The target was a bacterial CdiI immunity protein domain-containing protein, possibly a single domain of it.

Target sequence: MINSFESNFPQMYQFLGAWFSDLDYEDLTYKEVVKNYKKAAKSQEIDLLKLEFKEILTKKTIDYKYISHLSNIYFEDETDLLKWLNEIFVYLEKE

Starting minibinder sequence: PPFDLSLEELKELKEYYLDQLRQLKREAKKAKREGRKVDRERVEEVYDAVEEIIEAVDEYLPRADPEEQSDVQLLYYRFKQIGVEIQNILDEN

Predicted starting complex, target first:
Amino acid sequence: MINSFESNFPQMYQFLGAWFSDLDYEDLTYKEVVKNYKKAAKSQEIDLLKLEFKEILTKKTIDYKYISHLSNIYFEDETDLLKWLNEIFVYLEKE
Amino acid sequence: PPFDLSLEELKELKEYYLDQLRQLKREAKKAKREGRKVDRERVEEVYDAVEEIIEAVDEYLPRADPEEQSDVQLLYYRFKQIGVEIQNILDEN
Repeated sequence: MINSFESNFPQMYQFLGAWFSDLDYEDLTYKEVVKNYKKAAKSQEIDLLKLEFKEILTKKTIDYKYISHLSNIYFEDETDLLKWLNEIFVYLEKE
Repeated sequence: PPFDLSLEELKELKEYYLDQLRQLKREAKKAKREGRKVDRERVEEVYDAVEEIIEAVDEYLPRADPEEQSDVQLLYYRFKQIGVEIQNILDEN
């Protein structure tokens, strides 16, 4: 099933859906997840993800319930999601 | 194509290899506490199996039904995550 978020933000879709959704089985911190992502991803994929993060954080309009479902992370509201995304973006930017 | 994989089979393989990863992590922690070496041949065997699945899914993905392509692609990256964690075990032990 294709949706507008996946079409508009393919790297963010893959990042959230693949790298965070099975953390129930892991004892990893979110910082460690980002570190592992950077080991696996190609530099082009990382650059595209950073651009998508910037666009999402600038527009500040996303469906937090959809993102909660995609990532398997509970977000109480849009503000909660945006705070989390900013934290993840800091980890992504710090080499 | 080398595999006739279904979305359901890929989900089962993901659960199986997540469980294998948990076992490898527990075994590595135990070996460290007891001053023993990790069974690197076992860890490498699991790593190689995951890499084969990644290669098979990558080959299959462009031919997957459109309704399943998104889910298959997410599973592809979940296997890549598992592979990185196994490699971390090898690097740390």

All structures and outcomes below were computed predictions, and none was confirmed by experiment.

Round 1 tested R22Q in helix 1 of the binder, where the arginine only grazed target Y25. The substitution was expected to enhance affinity, and the variant became the baseline, the design on which further substitutions were made. The glutamine lightly touched target Y25 and E26, contacts too slight to explain the gain.

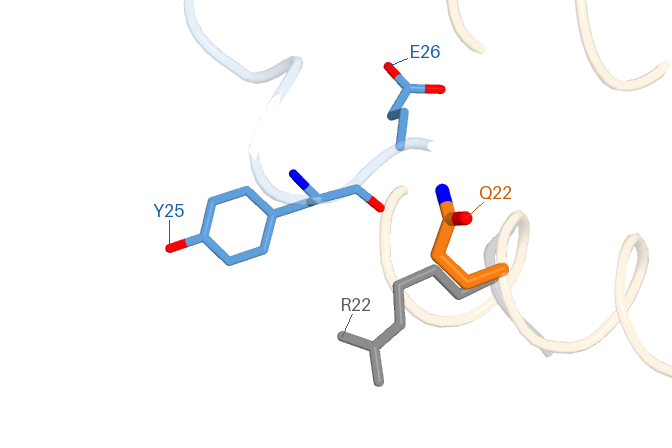
R22Q beside target Y25 and E26, with the old side chain in gray, the new one in orange and target residues in blue. These views use one predicted model apiece and draw its polar contacts as dashes; the text counts only contacts that most of the models share.

Round 2 introduced Q81V in helix 3, where the glutamine rested against target W19. The variant was predicted to bind worse and was set aside. Valine still met W19, but binder K25 lost its salt bridge to target E26. A short, β-branched side chain may have suited this helical position less well than glutamine.

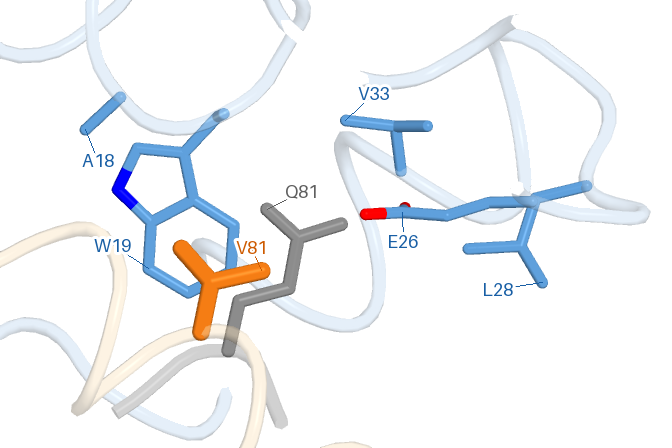
Q81V with target A18, W19, E26, L28 and V33.

Round 3 combined R33K in helix 1 with Y77G and E85Q in helix 3. Binder R33 had no stable target contact, Y77 lay against target Q14 and hydrogen-bonded to target E45, and E85 sat near the like-charged target E26. The combination ranked higher, and all three substitutions entered the baseline. Q85 now hydrogen-bonded to E26 and contacted target L28, G77 only skimmed the target, and K33 remained unengaged. Binder Q22, K25 and Q73 also gained contacts. Replacing charge repulsion with a hydrogen bond plausibly helped, as might removing a bulky ring, but the contributions could not be separated.

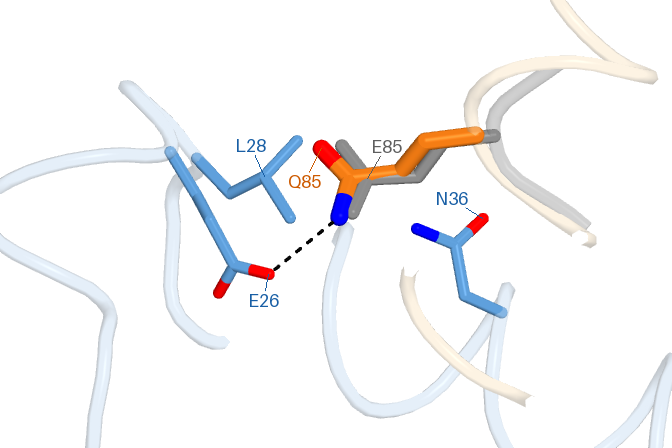
E85Q with target E26, L28 and N36.

In round 4, K29R replaced a helix 1 lysine that formed a salt bridge with target D27. Predicted affinity was essentially unchanged, and the lysine stayed. The arginine made no lasting contact with the target, which suggested that this salt bridge contributed little.

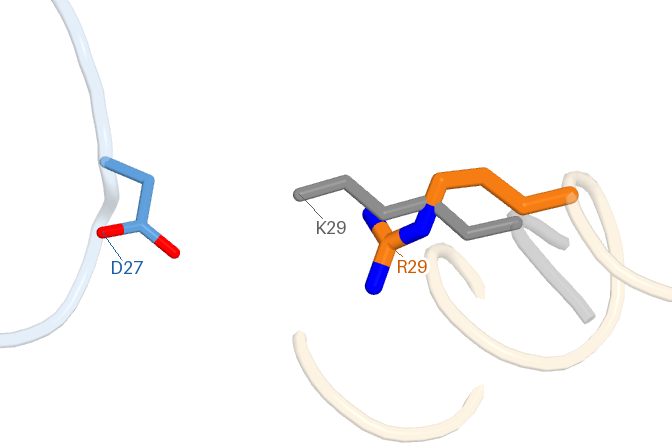
K29R with target D27.

Round 5 examined L74Y in helix 3, where the leucine nestled against target Y13, Q14 and G17. The variant was a poorer predicted binder and was not kept. Tyrosine contacted target G17 and A18 and hydrogen-bonded to target D22. Binder D91 gained a salt bridge to target K39, but binder L18 and Q22 lost their packing against target Y25. The larger side chain may have fitted poorly against the target helix and shifted the binder.

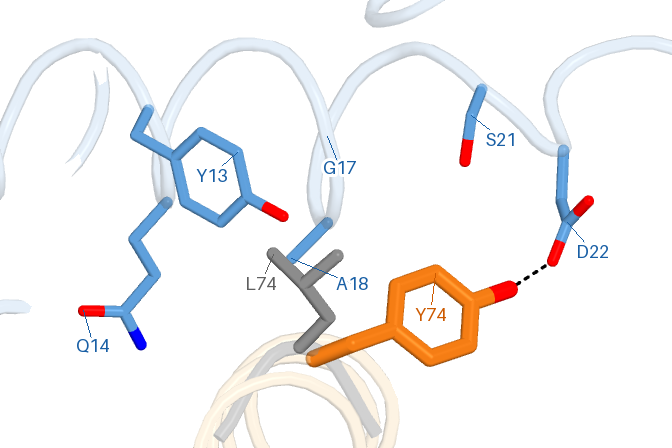
L74Y with target Y13, Q14, G17, A18 and D22.

Round 6 brought together K25R in helix 1 and V84L and Q85E in helix 3. Binder K25 hydrogen-bonded to the backbone of target E26, V84 sat against target N36, K39 and A40, and Q85 engaged target E26 and L28. The set was expected to reduce affinity sharply, so the baseline stood. R25 lay against E26 and L28 without the hydrogen bond, L84 no longer met A40, and E85 again placed a negative charge beside E26. Renewed repulsion would be consistent with round 3, although neither round isolated it.

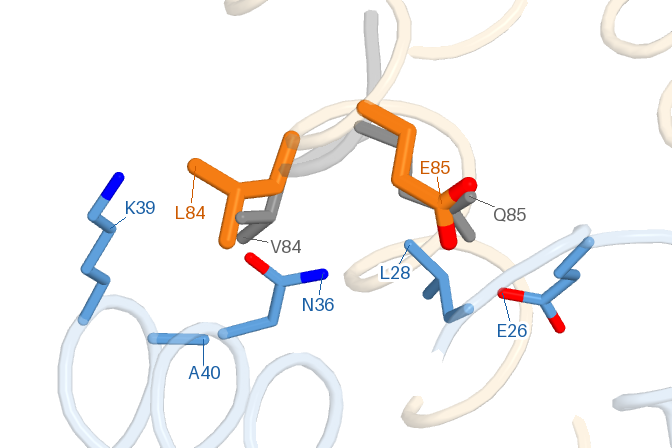
V84L and Q85E with target E26, L28, N36, K39 and A40.

In round 7, L74E replaced the leucine lying against target Y13, Q14 and G17. This variant ranked far lower and was discarded. The glutamate contacted target G17 and A18 and formed a backbone hydrogen bond with Q14, while binder Q73 lost its own to that residue. The likely cost was partly burying a charge on a patch with no positive partner.

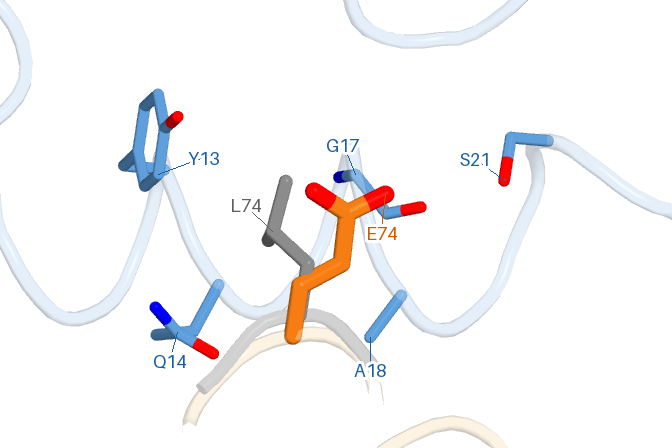
L74E with target Y13, Q14, G17, A18 and S21.

Round 8 tested S70A, early in helix 3, where the serine hydrogen-bonded to target E6 and Y13. The variant was predicted to bind better and became the baseline. Alanine packed against the same residues. New links appeared from binder D58 to target K42, binder Q73 to the backbone of target P10, and binder Y76 to target E45, while binder K14 and L18 lost contacts with target D22. A small nonpolar side chain may have let helix 3 settle more favorably, outweighing the lost hydrogen bonds.

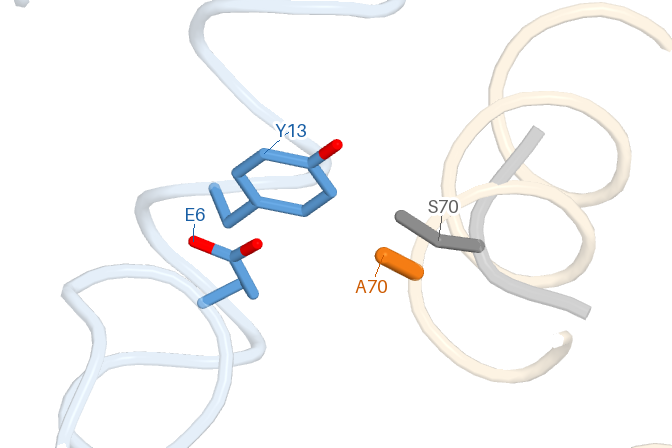
S70A with target E6 and Y13.

Round 9 made the substitution R78K in helix 3. The arginine lay against target A18 and hydrogen-bonded to target S21 and the backbone of target G17. The variant ranked about level with the baseline and was not adopted. Lysine kept the A18 and S21 contacts and moved the backbone hydrogen bond to A18, so another long, basic side chain appeared able to do the same job.

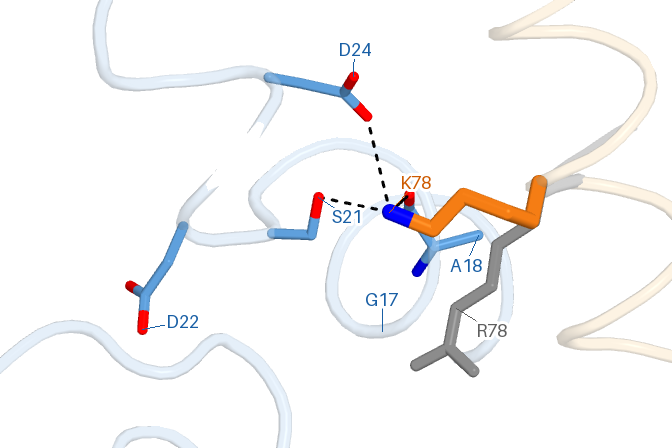
R78K with target G17, A18, S21, D22 and D24.

Round 10 applied L74Y to the baseline now carrying A70, in which the leucine touched target Y13 and G17. The variant was predicted to bind much worse, and leucine was retained. Tyrosine again met target G17 and A18 and hydrogen-bonded to target D22, but it left Y13, and the hydrogen bonds that binder Q73 and Y76 had gained in round 8 disappeared. The ring probably disturbed the seating of helix 3 by more than its new bond could repay.

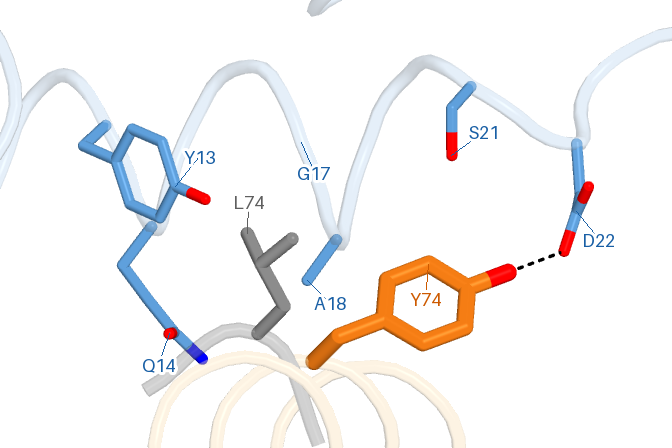
L74Y among target Y13, Q14, G17, A18, S21 and D22.

Round 11 combined L74V, Q81V and N88Y along helix 3. Binder L74 contacted target Y13 and G17, Q81 lay on target W19, and N88 hydrogen-bonded to target N36 and K39. The result was a much poorer predicted binder and was dropped. V74 exchanged G17 for target A18, V81 touched W19 and target Y25, and Y88 kept a bond to N36 but not K39. Binder Q85 also lost its bond to target E26. Q81V had already ranked lower alone on an earlier baseline, but any of the three could have contributed here.

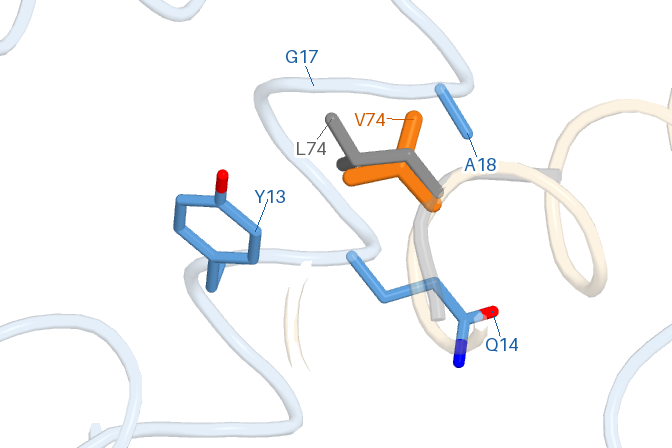
L74V with target Y13, Q14, G17 and A18.

Round 12 introduced G77R, K80L and N88S, also in helix 3. Binder G77 brushed target Q14, A18 and W19; K80 lay against target W19 and A40 and formed a salt bridge with target E45; and N88 bonded to target N36 and K39. The variant ranked far lower and was rejected. It could not be placed reliably on the target, so no new contacts could be described. Crowding by arginine at position 77 and loss of the other two residues' polar links were both possible causes.

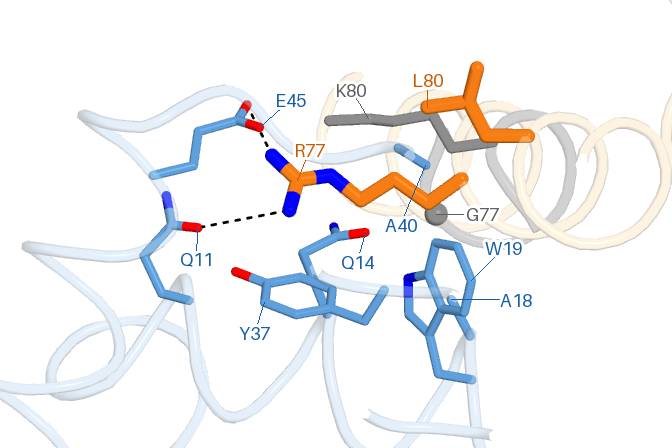
K80L and G77R with target Q14, A18, W19, A40 and E45.

In round 13, K80Q alone altered the lysine that spanned target W19, A40 and E45. No appreciable change in affinity was predicted, and the baseline was kept. Glutamine preserved the W19 contact but gave up A40 and the salt bridge. That bridge therefore seemed dispensable, and its loss alone was unlikely to explain round 12.

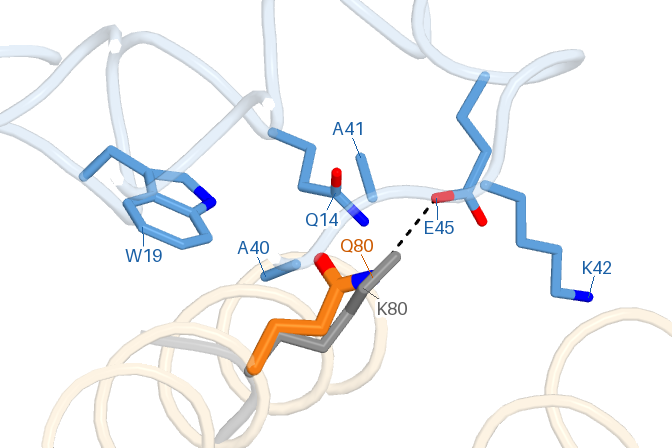
K80Q with target W19, A40, A41, K42 and E45.

Round 14 joined D58N in helix 2 with Q73R and Q87F in helix 3. Binder D58 formed a salt bridge with target K42, Q73 bonded to the backbone of target P10 and lay against target Y13 and Q14, and Q87 touched target K39. The variant was a comparable predicted binder and was not carried forward. N58 only grazed K42 and F87 had no stable contact, whereas R73 packed against P10 and Q14 and formed a salt bridge with target E6. Gains and losses may have cancelled, or each may have been small.

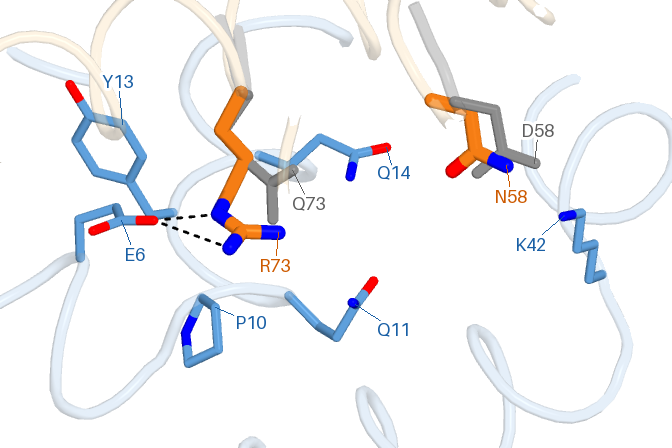
Q73R and D58N with target E6, P10, Y13, Q14 and K42.

Round 15 tested K25N, D58T and V84N, in helices 1, 2 and 3 respectively. Binder K25 lightly touched target E26, D58 paired with target K42, and V84 sat among target W19, N36, K39 and A40. The substitutions were expected to reduce affinity greatly and were not retained. N25 and T58 made no persistent contacts, N84 lost K39, and the links from binder K80 to target E45 and binder Q85 to target E26 vanished. Because the D58 bridge had been lost without net cost in round 14, a polar amide against W19 and A40 was a plausible cause, though it was not tested alone.

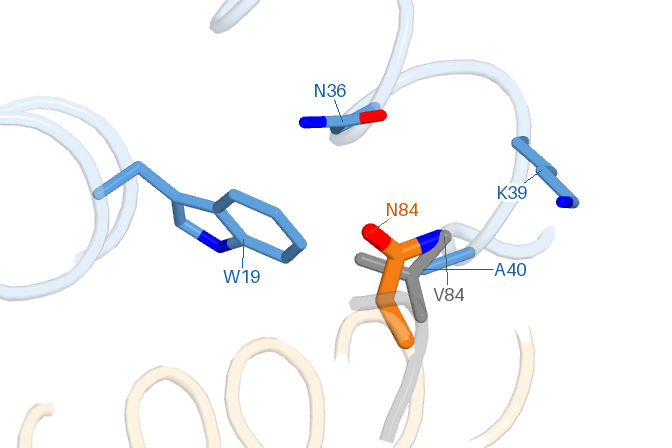
V84N with target W19, N36, K39 and A40.

Round 16 placed A70V, L74F and Q87L in helix 3, where A70 met target E6 and Y13, L74 met target Y13 and G17, and Q87 met target K39. The variant was predicted to bind worse, leaving the baseline unchanged. V70 kept only Y13, L87 disengaged, and F74 added contacts with target Q14 and target L70. The links that binder D58, Q73 and Y76 had gained in round 8 were lost, while helix 1 contacts returned. Extra bulk at binder positions 70 and 74 may have tipped the binder back toward its earlier placement.

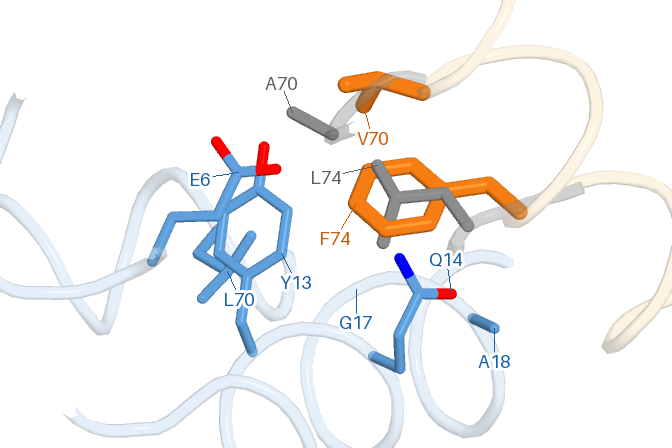
L74F and A70V with target E6, Y13, Q14, G17, A18 and L70.

Round 17 combined K25H in helix 1 with R78Q and D91H in helix 3. Binder K25 grazed target E26, R78 engaged target G17, A18 and S21, and D91 formed a salt bridge with target K39. The variant ranked about the same and was not adopted. H25 brushed target Y25, Q78 retained only the packing against A18, and H91 had no stable partner. The lost polar contacts seemed to matter little, unless the substitutions offset one another.

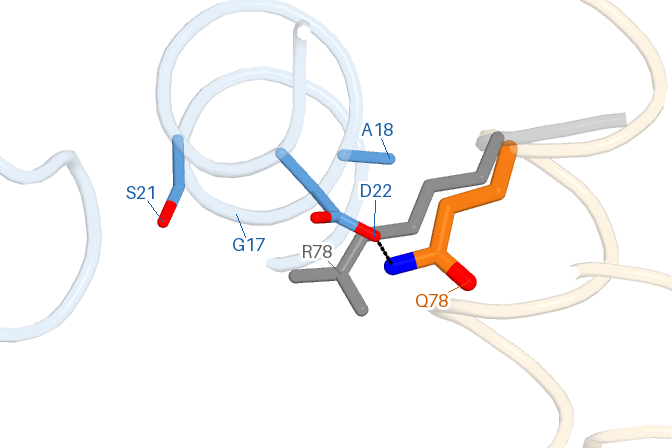
R78Q with target G17, A18, S21 and D22.

In round 18, V50A shortened a helix 2 residue that made no consistent contact with the target. Predicted affinity stayed about the same, and valine was kept. Alanine did not engage the target either, which probably explained the neutral result.

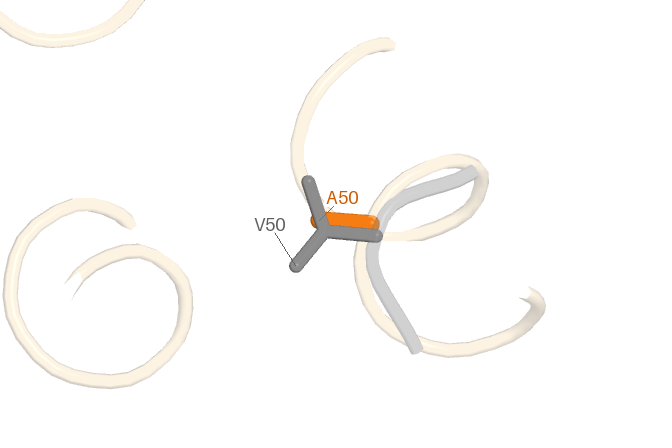
V50A, with no target residue close enough to be drawn.

The best design overall was the baseline established in round 8, carrying R22Q, R33K, S70A, Y77G and E85Q. It was a far better predicted binder than the starting design, and its interface was modelled with confidence.

Final sequence: PPFDLSLEELKELKEYYLDQLQQLKREAKKAKKEGRKVDRERVEEVYDAVEEIIEAVDEYLPRADPEEQADVQLLYGRFKQIGVQIQNILDEN

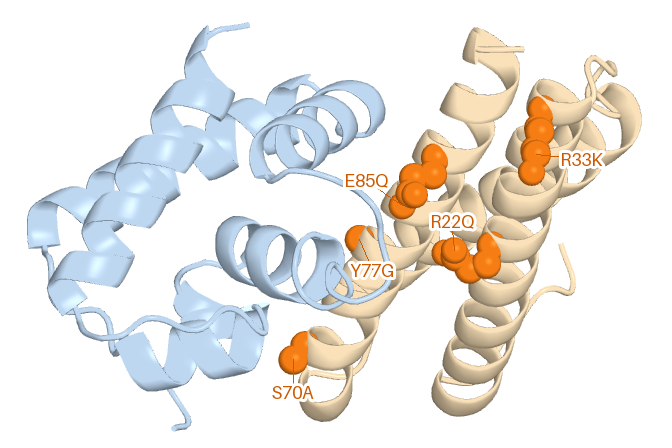
The final complex, with the target in pale blue, the binder in pale orange and side chains that differ from the start as orange spheres.

Taken together, the predictions favored a binder that laid helix 3 along the target, with modestly sized side chains at the closest points. Binder position 70 did better with alanine than serine against target E6 and Y13. Position 74 favored leucine against target Y13 and G17, and position 81 favored glutamine over valine on target W19. Evidence from combined substitutions was less direct, but supported glycine at 77, valine at 84 against target W19 and A40, a neutral glutamine at 85 beside target E26, and asparagine at 88 bonding to target N36 and K39. In helix 1, glutamine was favored over arginine at 22.

Binder D58, Q73, Y76, R78, K80, Q87 and D91 completed the interface. All but Y76, which was never varied, were replaced in at least one variant with little predicted effect, so an individual salt bridge or hydrogen bond was a weak guide to ranking. The predictions argued most clearly against tyrosine or glutamate at 74. More tentatively, they argued against added bulk at 70 or 77, a larger or polar residue at 84, and a negative charge at 85 facing target E26.